Researcher: An arginine on a strand, met by aspartates from the binder, stands out in this arginine-rich site. The target is a YlxR domain-containing protein from the Terrabacteria group, and the design is an 87-residue minibinder.

The target sequence is: MPKPRKIPVRMCVGCRARNDKRNLLRVVRTPEQEVVIDPTGKRAGRGAYLCPRVECLRKAVKSRALERALGVAVSPEVLERLEASFNQEGNHE

The starting binder is: SLRRAIKIFFRRHRRIVRMFVRGDSFSSVRRDFLKLQRVYLRIMRLYKRLPERSDEIDDLVIAAMNRYGDVVDTLKRRFGVDYFRNQ

A model of the two together, with the target as the first chain:
Amino acid sequence: MPKPRKIPVRMCVGCRARNDKRNLLRVVRTPEQEVVIDPTGKRAGRGAYLCPRVECLRKAVKSRALERALGVAVSPEVLERLEASFNQEGNHE
Amino acid sequence: SLRRAIKIFFRRHRRIVRMFVRGDSFSSVRRDFLKLQRVYLRIMRLYKRLPERSDEIDDLVIAAMNRYGDVVDTLKRRFGVDYFRNQ
Repeated sequence: MPKPRKIPVRMCVGCRARNDKRNLLRVVRTPEQEVVIDPTGKRAGRGAYLCPRVECLRKAVKSRALERALGVAVSPEVLERLEASFNQEGNHE
Repeated sequence: SLRRAIKIFFRRHRRIVRMFVRGDSFSSVRRDFLKLQRVYLRIMRLYKRLPERSDEIDDLVIAAMNRYGDVVDTLKRRFGVDYFRNQ
């Protein structure tokens, strides 16, 4: 088999930038139907990827792109929890 | 065309997901994964050269990219193989 080319495997559901974004956070709908951040990429469930920026999270929720990608509604409570987690990731450089 | 390639991708993806649910052998899954990868590469080439994009096409390509990544991750988790890096 010929050597495969490097293949992009993710795109942010918020900003949808053409350019590959290497620091994407995975958000997953678990089998228990919870929406959580999956920092290791190992959690079971349907996933979607976002830039680690609150703007991309909010854009994906407002456009319903995150809901479509996960197949579950994103409640205001879930959004607030995700926003807190995104701020933690970005605040401690 | 790009739309046709996307349709083929999702059909092949559904087949592989069913194979994962059934617990099919790695040899069977590998064969279908290579077919999936071939059409995925075609999508990436066509999308990269697309002069005009739309929200609909972007959503479909994002879905394809994310589903492809999920398959690669599942292959690693279940069979210990890393098709992103170990071809």

Modeller: None of these binders has been made or assayed, so every structure and outcome is a computed prediction. Each step compares one substitution in the binder with the parent sequence, meaning the best design so far.

Researcher: What does Arg53Pro do, in the loop before helix 3?

Modeller: It ranks far worse. Arg53 has no lasting contact with the target, yet the variant cannot be placed reliably. Proline may restrict the loop, but the contacts offer no explanation.

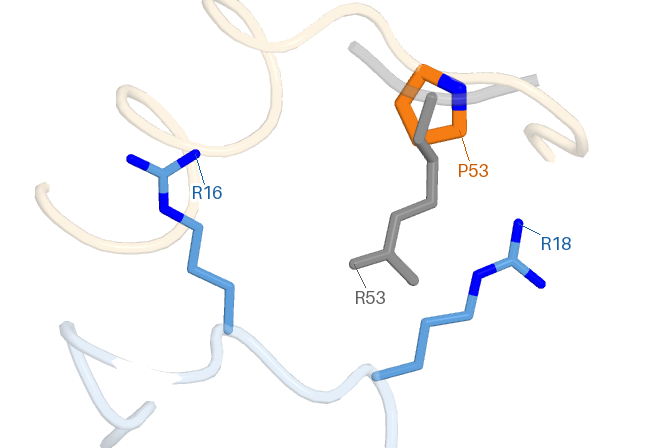
Arg53Pro laid onto the parent's pose, with the old side chain gray, the new one orange, and target Arg16 and Arg18 blue. Each close-up shows one of several predicted models, with close polar atoms joined by dashes; the text follows the consensus of the predictions, so the two can differ.

Researcher: And Phe84Gln, in the loop near the binder's end?

Modeller: This ranks far worse too. Phe84 rests against target Val9, and with glutamine the binding arrangement becomes uncertain. The starting design may depend on that hydrophobic contact.

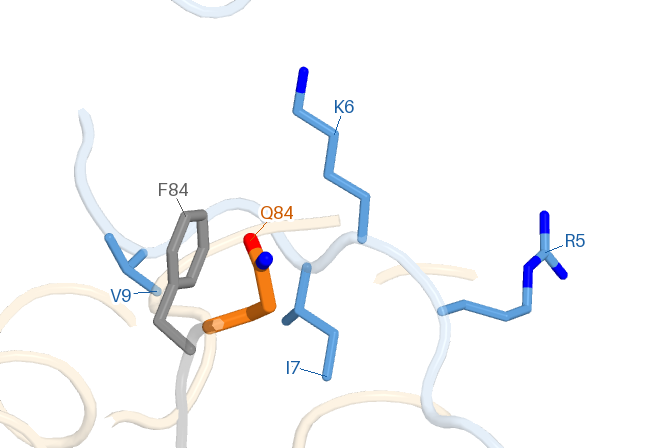
Phe84Gln laid onto the parent's pose, by target Arg5, Lys6, Ile7 and Val9.

Researcher: How about Phe84Met?

Modeller: Again the ranking is far worse, with no dependable placement. Methionine is also hydrophobic, so the ring's shape may matter against target Val9 in this parent sequence.

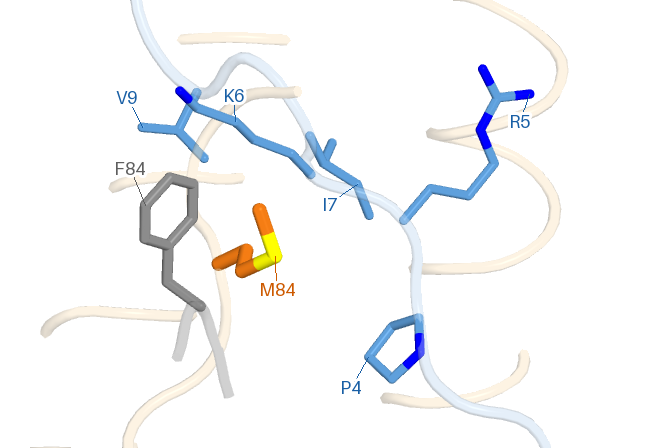
Phe84Met laid onto the parent's pose, by target Pro4 to Ile7 and Val9.

Researcher: What happens with Asp59Gln, on helix 3?

Modeller: It ranks far worse. Asp59 forms salt bridges with target Arg16 and Arg68. Neutral glutamine cannot pair with their charges, which probably explains why no clear complex emerges.

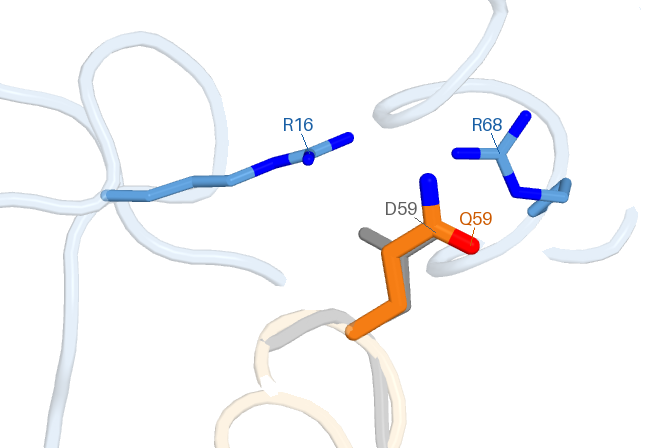
Asp59Gln laid onto the parent's pose, by target Arg16 and Arg68.

Researcher: And Ile62Trp, on the same helix?

Modeller: That substitution ranks far worse. Ile62 nestles against target Met11, Val13 and Arg16, whereas the variant finds no convincing fit. Tryptophan may be too bulky for the space.

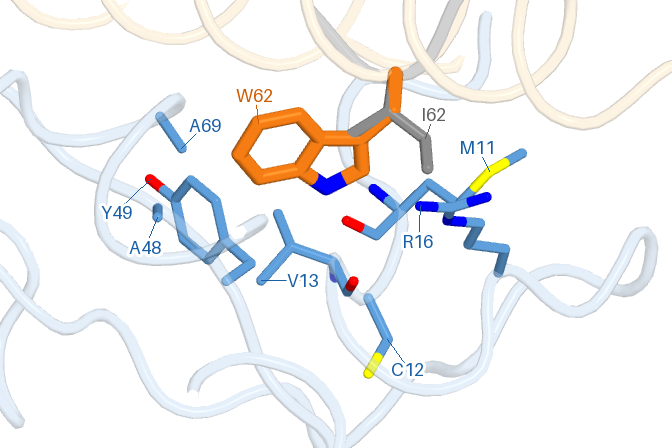
Ile62Trp laid onto the parent's pose, by target residues including Met11, Val13 and Arg16.

Researcher: What about Met65Arg, a turn further along?

Modeller: Far worse than the parent sequence. Met65 lies against target Pro8 and Met11, and arginine leaves the docking unresolved. A positive charge likely suits neither that nonpolar patch nor its basic surroundings.

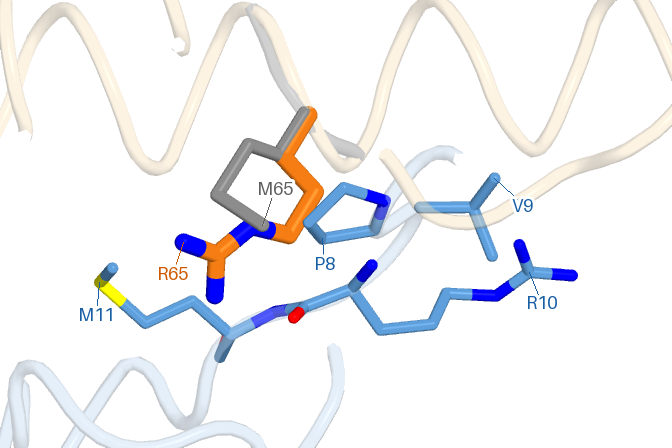
Met65Arg laid onto the parent's pose, by target Pro8 to Met11.

Researcher: How does Gly69Gln fare, also on helix 3?

Modeller: It ranks far worse, without a trustworthy pose. Gly69 just grazes target Val9 and Arg10, so the helix may pass too close to accommodate glutamine.

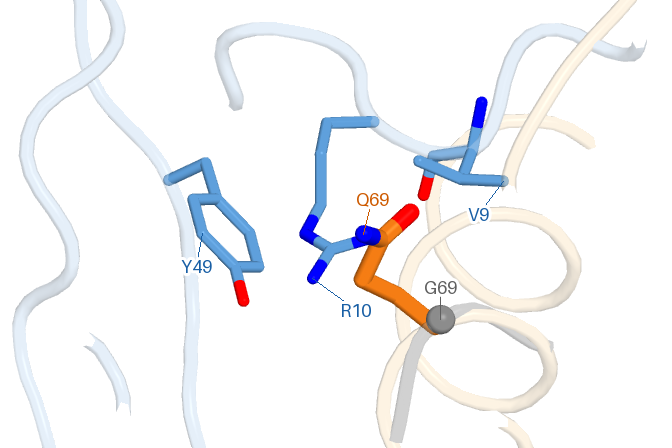
Gly69Gln laid onto the parent's pose, by target Val9, Arg10 and Tyr49.

Researcher: And Met44Val, on helix 2?

Modeller: The variant ranks far worse and cannot be positioned with confidence. Met44 makes no consistent target contact, so the cause is unclear, though valine is generally less comfortable in helices.

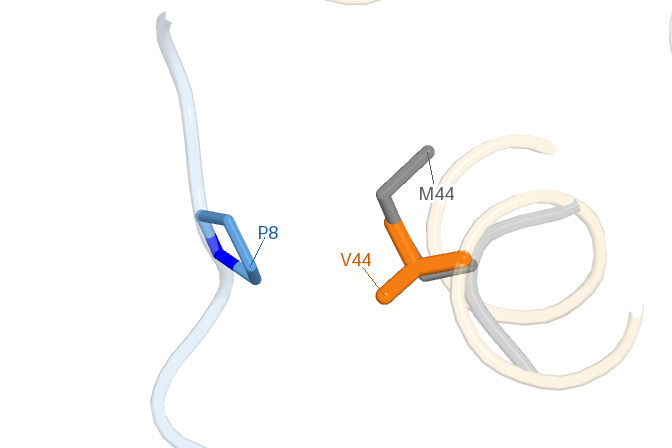
Met44Val laid onto the parent's pose, by target Pro8.

Researcher: What does Ile62Val do?

Modeller: It ranks far worse, leaving the pose in doubt. Valine is one carbon smaller and may underfill the space by target Met11, Val13 and Arg16. Together with the tryptophan result, this suggests a narrow size preference.

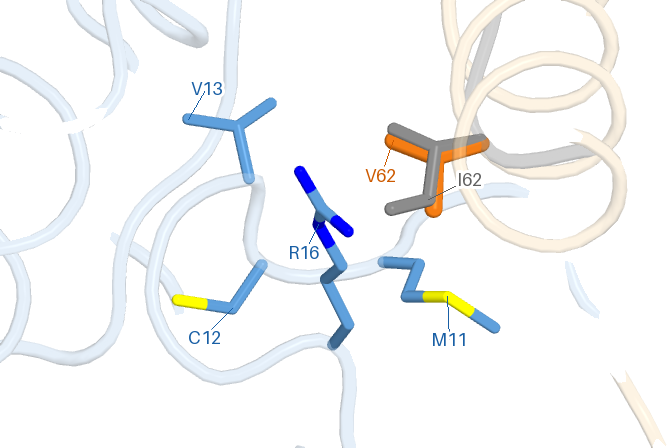
Ile62Val laid onto the parent's pose, by target Met11, Cys12, Val13 and Arg16.

Researcher: How about Asp58Thr, early in helix 3?

Modeller: This step ranks better and becomes the parent sequence. Asp58 only brushes target Arg16, while threonine settles against it, perhaps helped by its methyl group. The binder also shifts. Its Asp55 gains a backbone hydrogen bond to target Arg16, its Glu56 meets target Arg68, and its Asp59 meets target Ala65. In exchange, binder Tyr40 loses its packing against target Ile7 and its hydrogen bond to the Pro8 backbone, and binder Ile62 leaves target Val13.

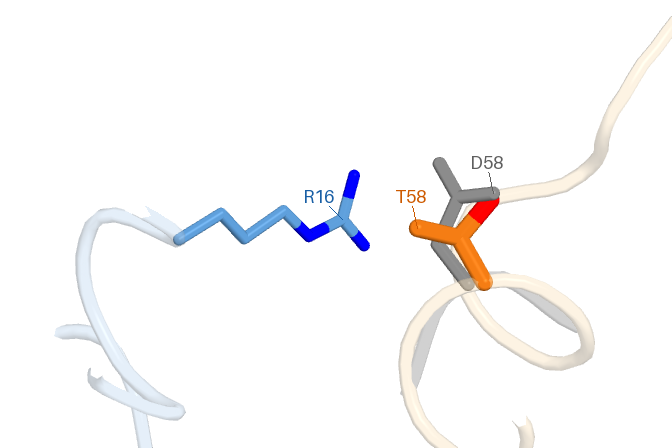
Asp58Thr by target Arg16, with the old binder laid onto the new pose.

Researcher: And Asn66Asp, midway along that helix?

Modeller: It ranks far worse. Asn66 touches target Arg10 and Tyr49 and hydrogen bonds to the Met11 backbone, but the variant has no reliable placement. Aspartate lacks the amide's hydrogen bond donor, which may matter more here than added negative charge.

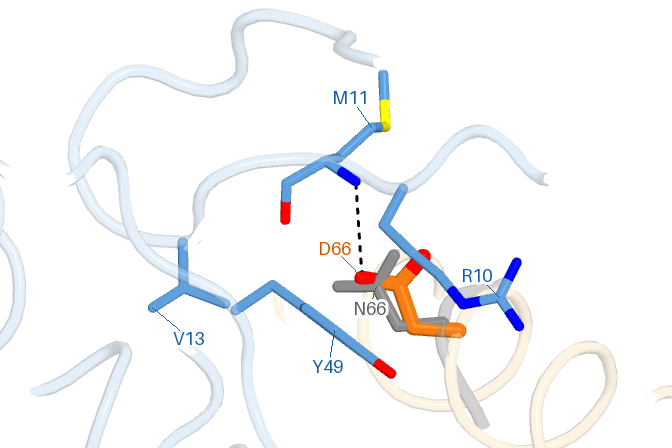
Asn66Asp with target Arg10, Met11, Val13 and Tyr49.

Researcher: What comes of Lys76Tyr, late in helix 3?

Modeller: It ranks better and is carried forward. Lys76 sits against target Arg5, bringing like charges together. Tyrosine keeps the contact without the charge, and binder Asp73 gains a salt bridge to that arginine. Relief of repulsion is a likely reason.

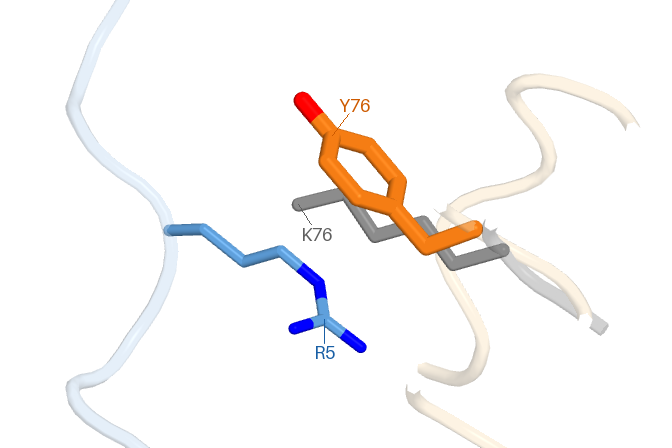
Lys76Tyr with target Arg5.

Researcher: And Leu60Glu, back along the helix?

Modeller: That ranks worse, so leucine stays. Leu60 only skims target Arg68, and glutamate forms no stable contact despite its complementary charge. Binder Ala63 also loses touch with target Ala69, which may contribute.

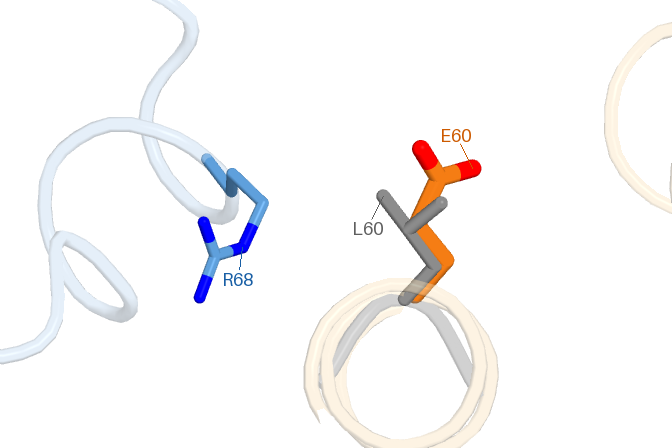
Leu60Glu with target Arg68.

Researcher: What does Phe84Gln do in the current parent sequence?

Modeller: Here it ranks better and is kept. Phe84 no longer has a steady partner, whereas glutamine lies against target Arg5 and Lys6 and hydrogen bonds to the Lys6 backbone. The same substitution ranks far worse in the starting design, so the reversal plausibly reflects the shifted pose, in which there is no contact with target Val9 to give up.

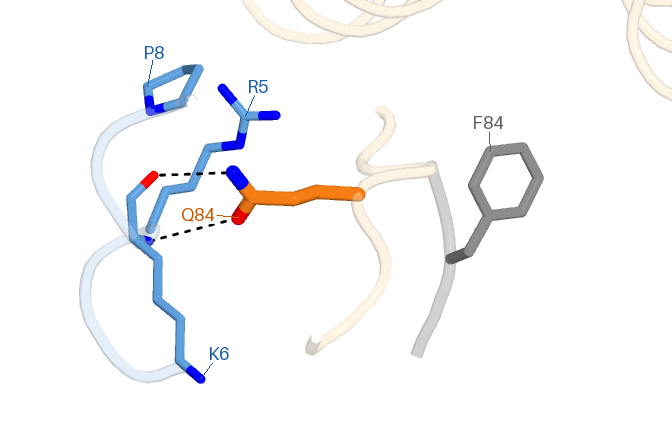
Phe84Gln by target Arg5, Lys6 and Pro8, with the old binder laid onto the new pose.

Researcher: How about Arg67Tyr, on helix 3?

Modeller: It ranks better and joins the parent sequence. Both side chains lean on target Arg46 and hydrogen bond to the backbone of target Ala69. Tyrosine does so without placing a positive charge beside Arg46, which is presumably its advantage.

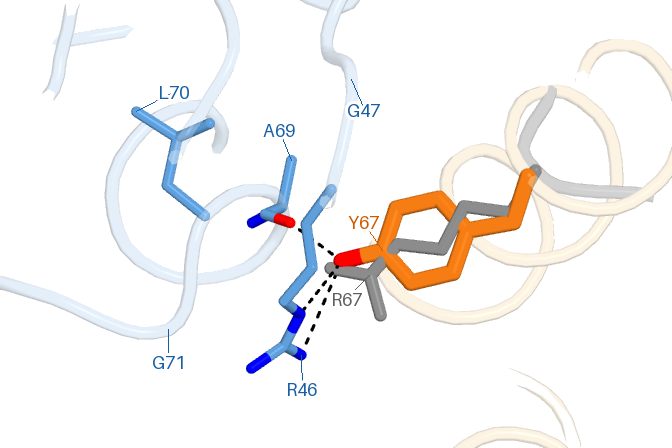
Arg67Tyr with target Arg46, Gly47 and Ala69 to Gly71.

Researcher: And Gln84Met?

Modeller: The ranking is about the same, and glutamine stays. Methionine keeps the packing against target Arg5 and Lys6, loses the hydrogen bond and reaches target Pro8. Those changes may offset each other.

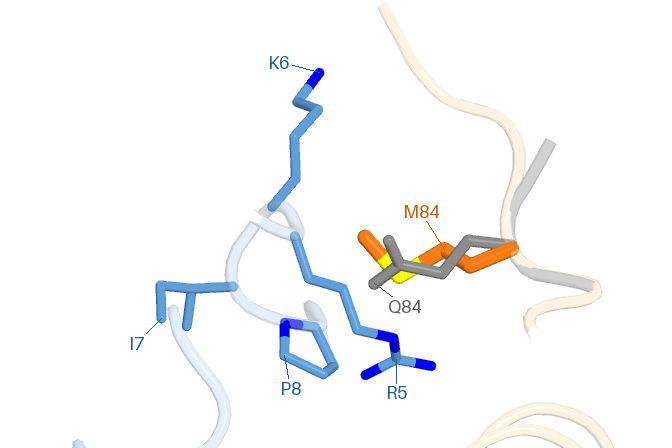
Gln84Met with target Arg5 to Pro8.

Researcher: What about Ala63Trp, in the middle of helix 3?

Modeller: It ranks worse and is dropped. Alanine touches target Ala69, and tryptophan extends to Ala65 and Arg68 as well. However, binder Glu56 loses its contact with target Arg68, and binder Asp59 its contact with target Ala65, suggesting that the ring displaces its neighbours.

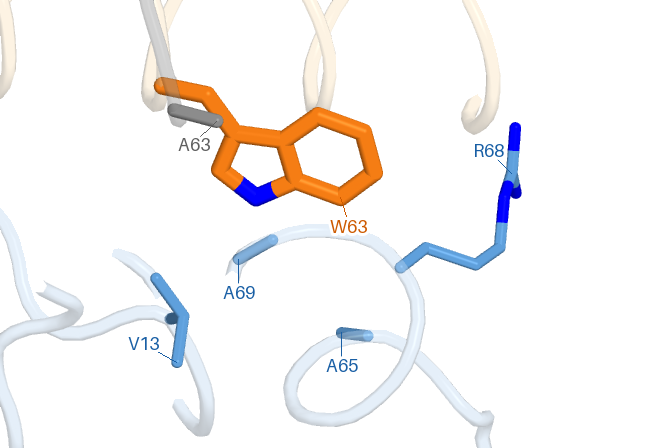
Ala63Trp with target Val13, Ala65, Arg68 and Ala69.

Researcher: And Val72Lys, further along?

Modeller: It ranks about level, so valine remains. Either side chain makes only glancing contact with target Arg5, probably too little for the added charge to matter.

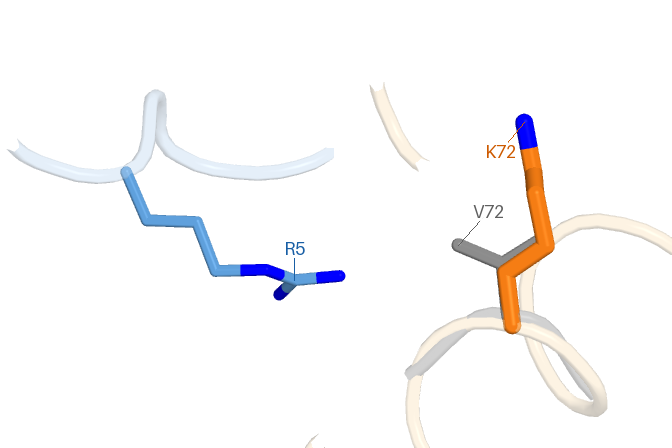
Val72Lys with target Arg5.

Researcher: What does Glu56Asp do, near the start of helix 3?

Modeller: The ranking is essentially unchanged, and glutamate is retained. Both acids rest against target Arg68, so the difference in length appears unimportant.

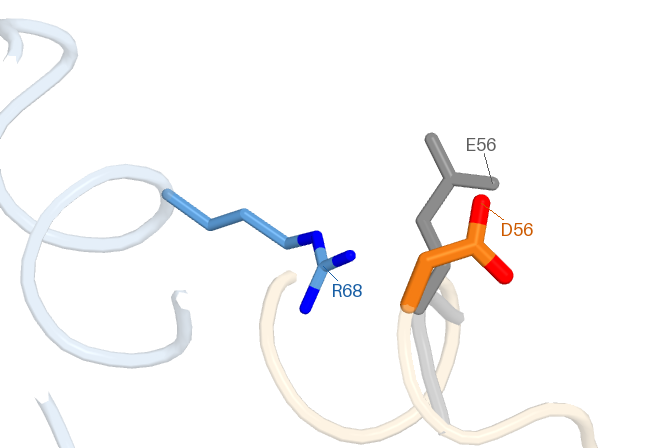
Glu56Asp with target Arg68.

Researcher: Which design is best overall?

Modeller: The one carrying Asp58Thr, Arg67Tyr, Lys76Tyr and Phe84Gln. It ranks far better than the start, and its interface is predicted with confidence.

Its sequence is: SLRRAIKIFFRRHRRIVRMFVRGDSFSSVRRDFLKLQRVYLRIMRLYKRLPERSDEITDLVIAAMNYYGDVVDTLYRRFGVDYQRNQ

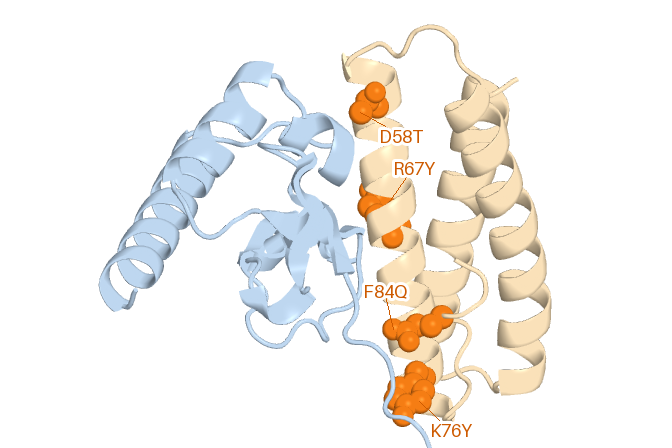
The whole final complex, with the target pale blue, the binder pale orange, and side chains that differ from the start as orange spheres.

Researcher: What does this target want from a binder?

Modeller: The predictions favor an interface carried by helix 3, with acids placed to meet the target's basic residues. Binder Asp55 pairs with target Arg16, Asp59 with Arg16 and Arg68, Asp70 with Arg10 and Arg26, and Asp73 with Arg5, Arg10 and Lys21. Of these acids, only Asp59 is probed by a substitution.

Between them, the predictions favor hydrophobic Ile62 and Met65 against target Met11, the Asn66 amide at that residue's backbone, and small residues at binder positions 63 and 69. Neutral side chains can also suit the target's arginines, as binder Thr58 does at Arg16, Tyr67 at Arg46 and Tyr76 at Arg5. Binder position 84 depends on context, preferring phenylalanine in the starting design and glutamine or methionine in the later one.

They argue against positive charge pressed onto those arginines, extra bulk at binder positions 62, 63 and 69, and a smaller residue at 62. They also discourage adding acids indiscriminately, since positions 60 and 66 rank worse with them. Even away from steady contacts, proline at 53 and valine at 44 are disfavored, at least in the starting design.